The nanobody covered a mostly β-strand surface of its target, a bacterial N-acetyltransferase, where hydrophobic side chains lay beside charged ones and neighbouring loops completed the site. All structures and binding effects described here were predicted by computation, and none was measured in a laboratory.

Target sequence: MAENYELIDNKERHQYEFHVEKYTPRIEYIKSINGEIFLTHTEVPAGLGGRGIGSQLVEKTLQDIERQQLRLVPLCPFIAGYIHKHPEWRRIVLRGVHV

Starting nanobody, numbered sequentially rather than by an antibody scheme: QVQLVESGGGPVEAGGSLRLSCAASGRTSGILFMAWFRQAPGKEREFLSVLMWDGSIASIADSVKGRFTMSRDPAKITVYLQMNGLKPEDTAVYYCAAAYIIGRTPSGGRRATIDWGQGTQVTVSS

Co-folded model of the target and the binder:
Amino acid sequence: MAENYELIDNKERHQYEFHVEKYTPRIEYIKSINGEIFLTHTEVPAGLGGRGIGSQLVEKTLQDIERQQLRLVPLCPFIAGYIHKHPEWRRIVLRGVHV
Amino acid sequence: QVQLVESGGGPVEAGGSLRLSCAASGRTSGILFMAWFRQAPGKEREFLSVLMWDGSIASIADSVKGRFTMSRDPAKITVYLQMNGLKPEDTAVYYCAAAYIIGRTPSGGRRATIDWGQGTQVTVSS
């Protein structure tokens, strides 16, 4: 059974994160005053590789962005790749941004 | 703080071309990306293009793909927007934006922010 991690929006550091054992996988962001959110860097520690933690982090991050009605600009290859594999998420991508 | 100065706007006839420039100055180390947006009268600000400074991702809005091209000067912190085949609906104030790192956390995380230029007016007459 895959573990289910709680998404933490660390507003002080401007990043979404999980707390997994000793690790803090994260997605860094910049929010504009115009309701765009730029996802700029994804870090999943190598010790967590192959466990689906990166994909879970992305999915929960995208769910929270949708809940906030923000428009996504994915500037990180990991996020862009996730959306390529899960194209239903293009609905929250800022209009005109190609993924 | 990064200061951004857009230039190259002005009046142009439909079908014509313009090249916009955006020069960044001040605290320019740590630039993550630069981007172009525009805002037409009475409309929301619209994304046009973005270029990651490390070259990893570049993107351009579908509405201008094939007509507009973003580029950079590798010797300067300057980006360009080449605009061809201009139409009256391209009339807008064009804004440059830059995102950059302002510090790091003890865990190695990055703090970043985004700054905007004051804009340059493009007016396309029919």

At the start, binder F33 in CDR1 and V50, M52 and I57 in CDR2 gathered around target L75. The framework met the target's L94–V97 loop, and CDR3 reached target R13, E28, I30 and F38. Each mutant was built on and compared with the template, the best design up to that point.

## Mutant 1: A58→Y, A112→R

Binder A58 in CDR2 had no steady contact, while A112 in CDR3 rested against target I30. Substituting tyrosine and arginine improved predicted binding, and this mutant became the template.

R112 kept the I30 contact, added target E28, and hydrogen-bonded to the target backbone at R13, H14 and Y29. Y58 found no partner. The long arginine side chain, rich in hydrogen-bond donors, offered a plausible explanation, although the substitutions were not tested separately.

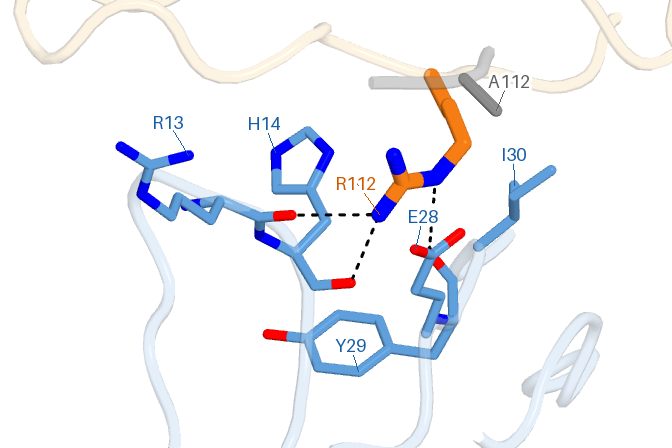
A112→R beside target R13, H14, E28, Y29 and I30, with the old side chain gray, the new one orange and target residues blue. Each close-up shows one of several predicted models, with close polar atoms joined by dashes; the description keeps to bonds found in a majority of the models.

## Mutant 2: I57→G, R111→Y

In the template, binder I57 lay against target L75, and R111 in CDR3 against target H14. The predicted effect was strongly negative.

G57 lost the contact, Y111 only grazed H14, and binder F37 and I114 parted from target L94 and S32, respectively. Looser packing in several places probably contributed.

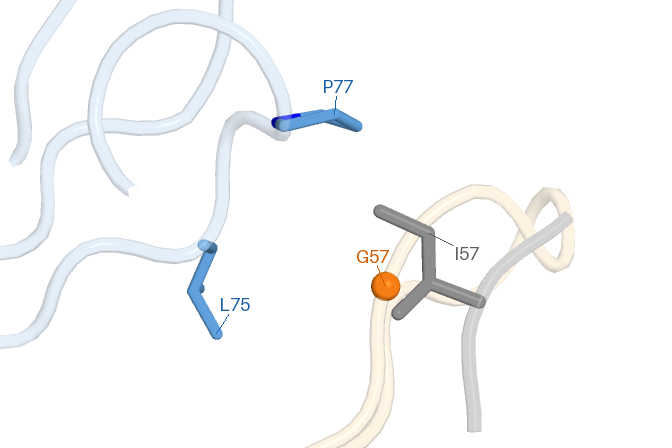
I57→G near target L75 and P77.

## Mutant 3: F33→Y, S107→R, G109→I

Binder F33 touched target F38 and L75. In CDR3, S107 hydrogen-bonded to target E12 and R13, and G109 brushed R13. Predicted binding fell sharply with these substitutions.

The mutant could not be placed reliably, so explanations remained tentative. The tyrosine hydroxyl may have suited the hydrophobic patch poorly, or the new arginine may have repelled target R13.

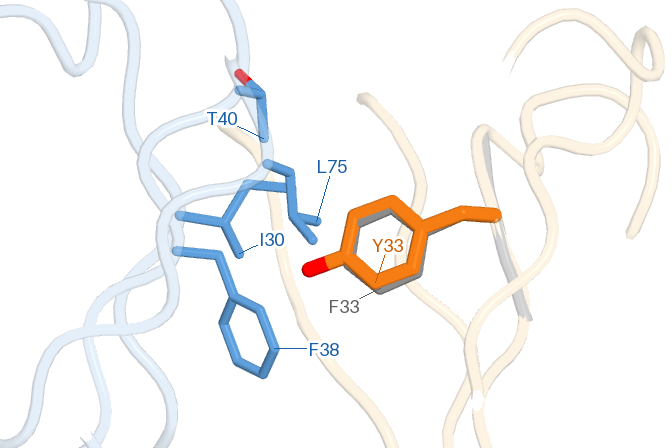
F33→Y, overlaid on the template's pose, among target I30, F38, T40 and L75.

## Mutant 4: I57→V, S107→D, R110→Q

Binder I57 contacted target L75, S107 hydrogen-bonded to target E12 and R13, and R110 in CDR3 had no steady partner in this template. Predicted binding was improved, and all three substitutions were carried forward.

D107 exchanged the serine's hydrogen bonds for a salt bridge with target R13, while V57 just reached L75 and Q110 skimmed R13. Charge pairing may have driven the gain, but the result belonged to the combination.

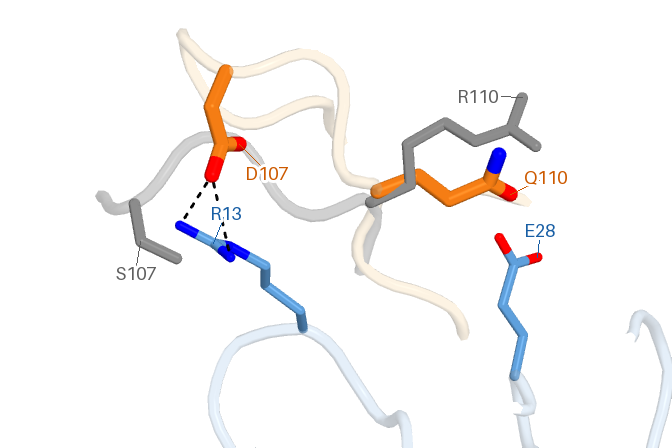
S107→D and R110→Q near target R13 and E28, with the old binder overlaid on the new pose.

## Mutant 5: R111→P, I114→V

Binder R111 now lightly touched target E12 and H14, and I114 in CDR3 sat against target I30, S32 and F38. This pair greatly reduced predicted binding.

Both new residues kept those partners, but binder R112 lost its hydrogen bonds to the backbone of target H14 and Y29. Proline restricts backbone geometry and may have misaligned its neighbour.

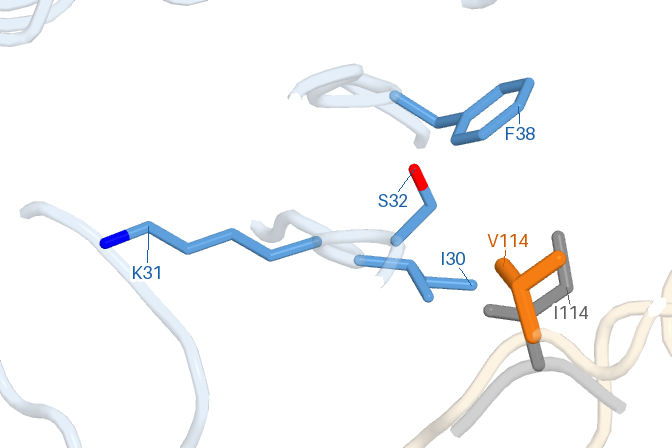
I114→V beside target I30, S32 and F38.

## Mutant 6: V50→I, I114→V

Binder V50 met target L75, while I114 spanned target I30, S32 and F38. Enlarging the first and trimming the second had a large negative effect on predicted binding.

I50 additionally reached F38, but V114 retained only S32. Extra bulk in CDR2 apparently could not replace the hydrophobic packing lost from CDR3.

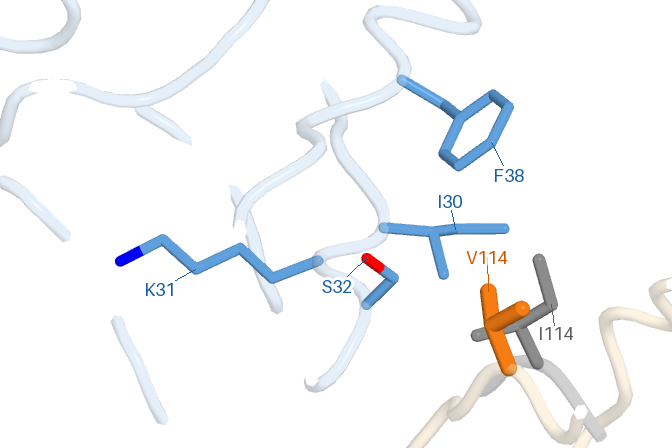
I114→V with target I30, K31, S32 and F38.

## Mutant 7: V57→I, R112→A

Binder V57 grazed target L75, and R112 hydrogen-bonded to the backbone of target R13, H14 and Y29. With both returned to their starting residues, predicted binding was much reduced.

No dependable pose emerged. Since I57 had been present in an earlier template, the likelier cause was the loss of the arginine's hydrogen bonds, which a methyl group cannot supply.

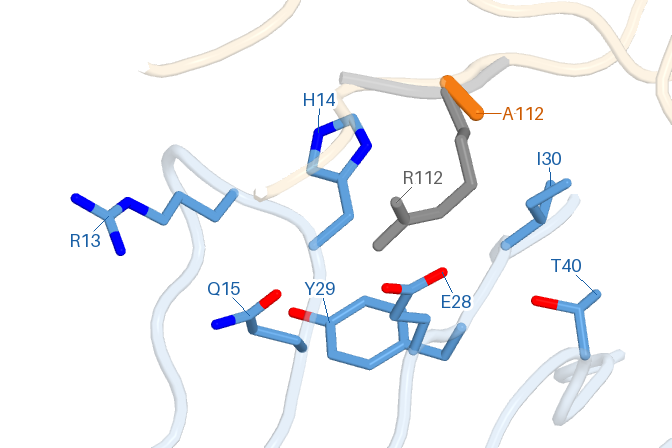
R112→A near target R13, H14, E28, Y29 and I30.

## Mutant 8: D107→S, R112→A

Binder D107 formed the salt bridge with target R13, and R112 held the target backbone while lying against H14, E28 and I30. The predicted effect of reverting both was strongly negative.

S107 made no steady contact, and A112 touched only I30. CDR3 seemed to have lost its polar attachment to this side of the site.

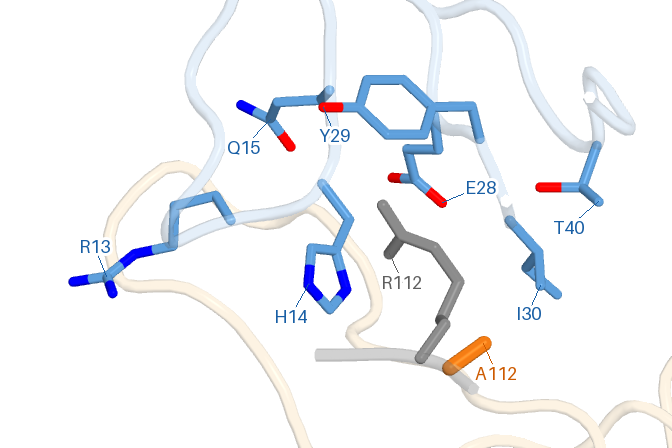
R112→A among target R13, H14, E28, Y29 and I30.

## Mutant 9: L32→W, G109→E

Binder L32 in CDR1 made marginal contact with target I30, as G109 did with target R13. Predicted binding dropped steeply.

The mutant's placement was uncertain, leaving no contacts to explain the drop. Tryptophan may have been too bulky, or CDR3 may have needed glycine's small size and flexibility.

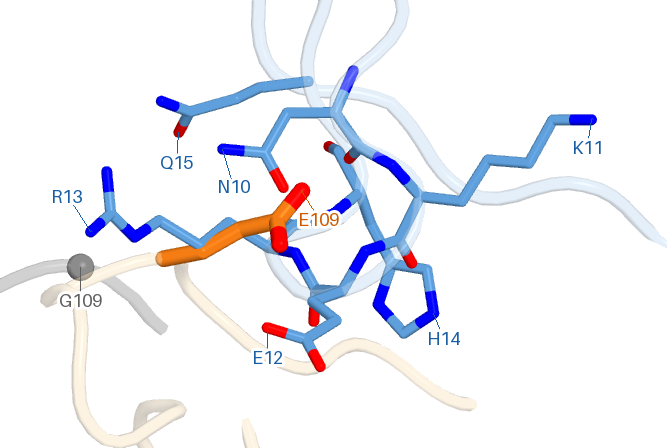
G109→E, overlaid on the template's pose, beside target residues N10 to Q15.

## Mutant 10: R112→K, T113→E

Binder R112 hydrogen-bonded to the target backbone, and its neighbour T113 brushed target I30. A large reduction in predicted binding followed the substitutions.

K112 formed a salt bridge with target E28 and touched I30, but the backbone hydrogen bonds disappeared. E113 still only brushed I30. Positive charge alone seemed unable to replace arginine's branched guanidinium group, though the added glutamate may also have mattered.

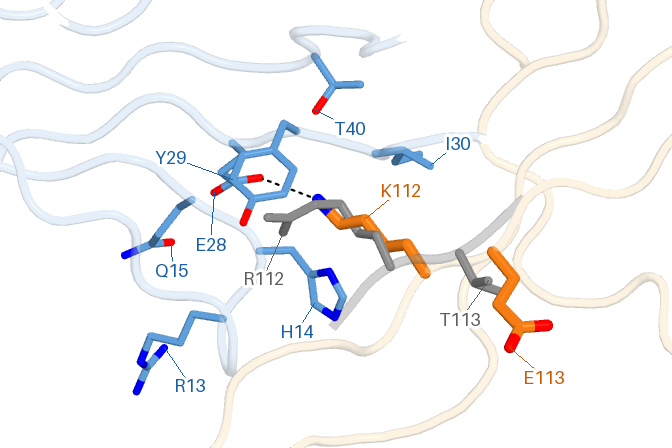
R112→K and T113→E near target H14, E28, Y29 and I30.

## Mutant 11: A99→L, T113→Q

Binder A99 and T113, both in CDR3, each lay at the fringe of target I30. Lengthening them was strongly negative for predicted binding.

No trustworthy pose was obtained. Crowding around I30 was one possibility, since a light contact need not mean there is room to fill.

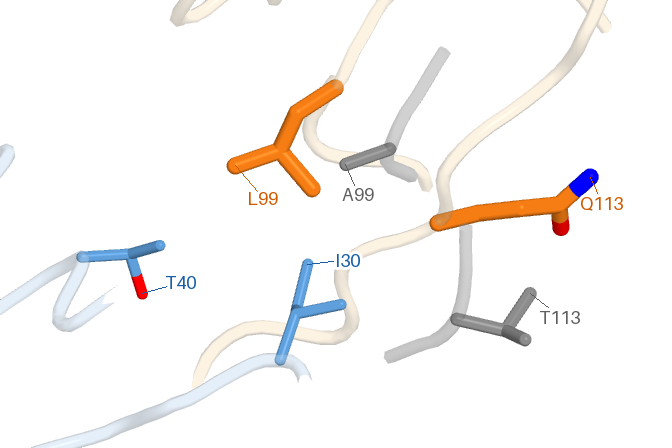
A99→L and T113→Q beside target I30 and T40.

## Mutant 12: D107→N, R112→E

Binder D107 paired with target R13, and R112 bonded to the target backbone beside E28. Neutralizing one charge and reversing the other greatly reduced predicted binding.

N107 made a backbone hydrogen bond to R13 but no salt bridge, and E112 kept only target I30. Glutamate's charged side chain cannot donate hydrogen bonds and was probably also repelled by target E28.

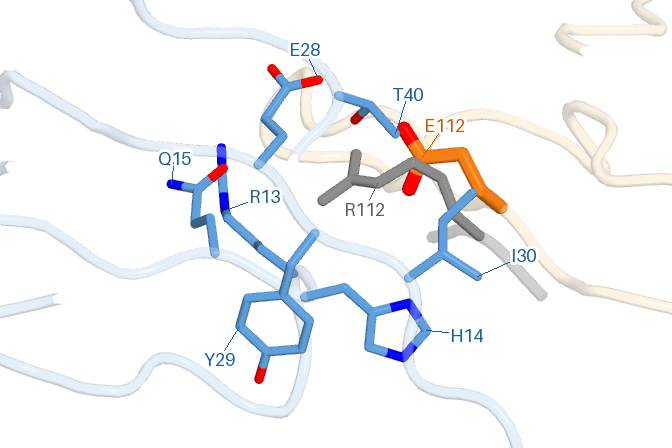
R112→E near target R13, H14, E28, Y29 and I30.

## Mutant 13: F33→W, D107→E

Binder F33 rested on target F38 and L75, and D107 on target R13. Each substitution kept the chemical class and added size. Predicted binding was far weaker.

The pose was too uncertain to interpret. Tryptophan may have overfilled the hydrophobic patch, or glutamate may have carried its charge too far.

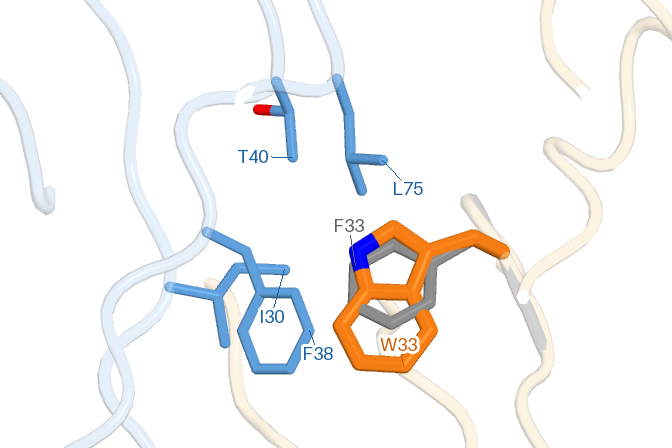
F33→W, overlaid on the template's pose, among target I30, F38, T40 and L75.

## Mutant 14: R104→Y, D107→S, R112→A

Binder R104 in CDR3 had no steady contact, whereas D107 engaged target R13 and R112 the target backbone. Together, the substitutions had a strongly negative predicted effect.

Y104 found no partner, S107 hydrogen-bonded to target E12 and R13, and A112 touched only target I30, which binder I114 no longer reached. The serine's bonds apparently did not offset the lost salt bridge and arginine contacts.

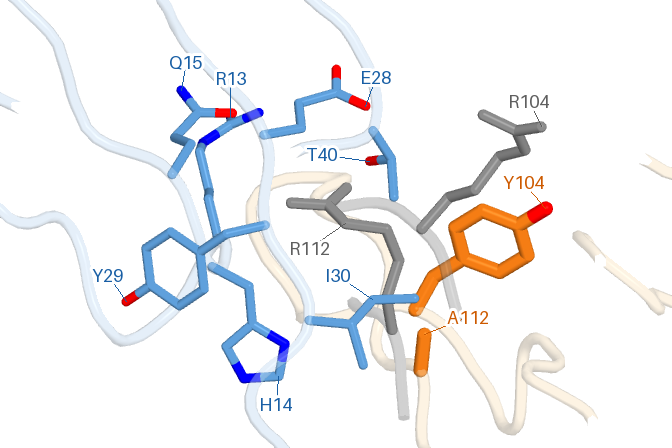
R112→A and R104→Y with target R13, H14, E28, Y29 and I30.

## Mutant 15: R111→Y, R112→Y

Binder R111 skimmed target E12 and H14, next to the backbone hydrogen bonds made by R112. With tyrosine at both positions, predicted binding was sharply reduced.

The complex could not be modelled with confidence. Rigid rings, each bearing a lone hydroxyl, were probably poor replacements for flexible arginines.

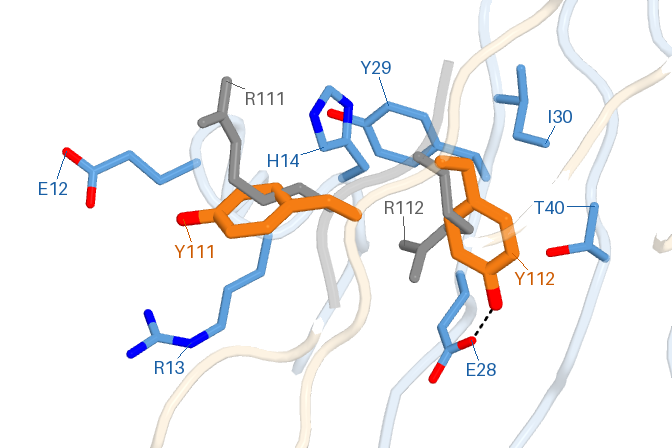
R111→Y and R112→Y near target E12, R13, H14, E28 and Y29.

## Mutant 16: S56→K, Q110→R

Binder S56 in CDR2 lacked a steady partner, and Q110 only grazed target R13. The predicted effect was positive, making this mutant the new template.

R110 formed a salt bridge with target E28, and framework W116 gained a hydrogen bond to target S32. K56 made no steady contact. The salt bridge plausibly helped, but it seemed to depend on context, because R110 had lacked it when replaced in mutant 4.

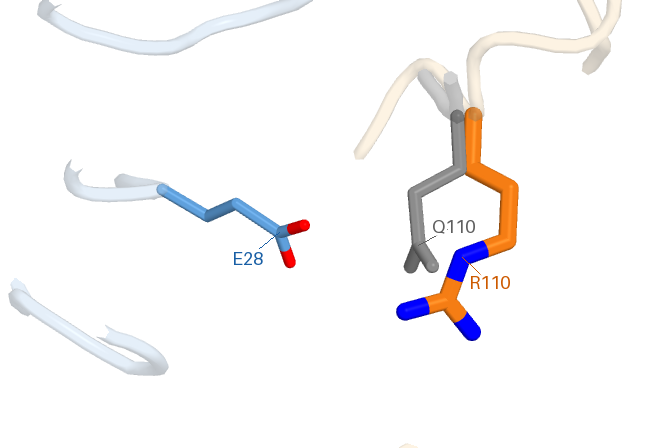
Q110→R beside target E28.

## Mutant 17: R112→F, I114→P

Binder R112 now had a salt bridge with target E28 alongside its backbone bonds, and I114 covered target I30, S32 and F38. Predicted binding suffered a large reduction.

The pose shifted, with F112 moving onto S32 and F38 and P114 losing contact. The framework also lost contacts with target L94 and R95. Removing both CDR3 anchors probably let the nanobody slide.

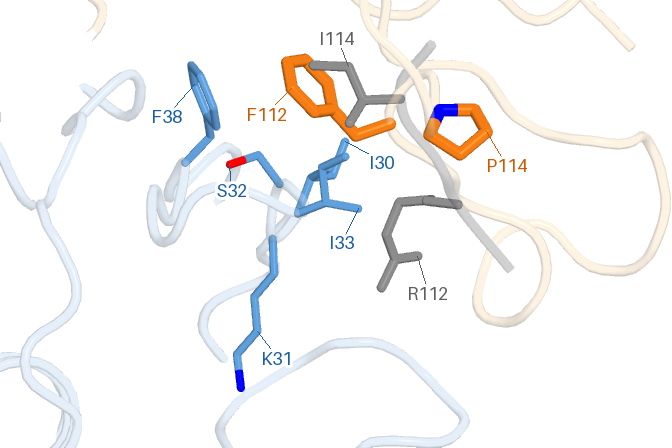
R112→F and I114→P near target I30, S32 and F38, with the old binder overlaid on the new pose.

## Mutant 18: R111→Y, R112→N, I114→F

Binder R111 leaned on target H14, R112 engaged the target backbone and E28, and I114 met target I30, S32 and F38. These substitutions greatly reduced predicted binding.

Y111 moved to target E12, N112 kept only I30 and a bond from its own backbone to H14, and F114 lost S32. New packing appeared elsewhere, but framework contacts with target L94 and R95 were lost. Asparagine was probably too short to reproduce the arginine's network.

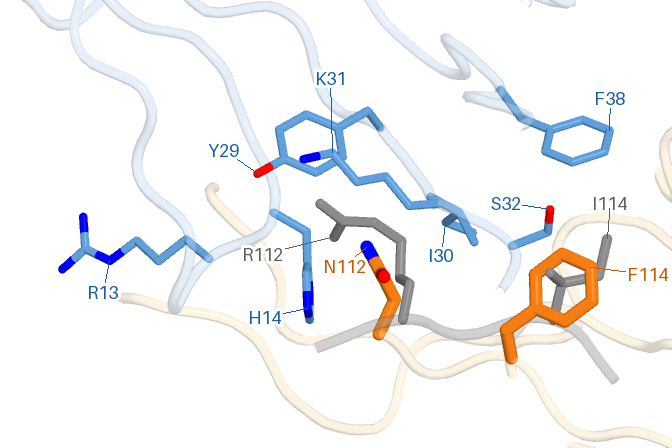
R112→N and I114→F near target H14, Y29, I30, S32 and F38.

## The resulting design

Mutant 16 was the best design overall, with a confidently modelled interface and predicted binding greatly improved over the start. It carried S56→K, I57→V, A58→Y, S107→D and A112→R, with R110 restored.

Final sequence: QVQLVESGGGPVEAGGSLRLSCAASGRTSGILFMAWFRQAPGKEREFLSVLMWDGKVYSIADSVKGRFTMSRDPAKITVYLQMNGLKPEDTAVYYCAAAYIIGRTPDGGRRRTIDWGQGTQVTVSS

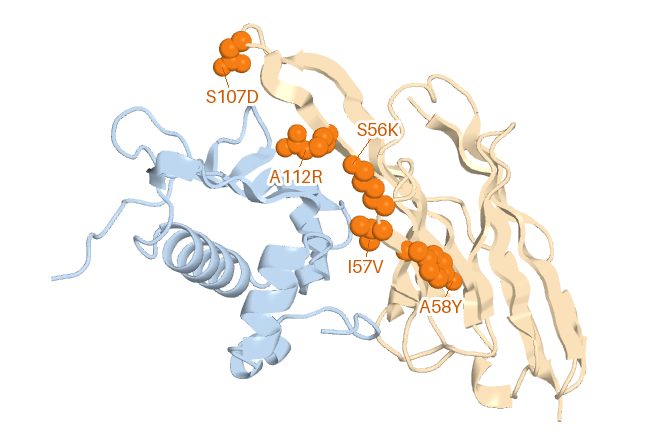
The final complex, with the target pale blue, the binder pale orange and side chains that differ from the start as orange spheres.

The predictions favored a CDR3 that matched both the target's backbone and its charges. Arginine at binder position 112 reached the backbone of target R13, H14 and Y29, aspartate at 107 paired with target R13, and arginine at 110 paired with target E28. Beside these, they favored moderately sized hydrophobic residues: binder F33, V50 and I114 over the patch formed by target I30, F38 and L75. Framework F37, E46, F47, A61 and D62 held the target's L94–H98 loop, while binder K56 and Y58 had no evident interface role.

Every mutant combined substitutions, so individual effects remained inferences. Within that limit, the predictions argued against replacing binder R112, even with lysine, against changing R111 or I114, against proline in that stretch, and against added bulk at binder positions 32, 33, 99, 109 and 113.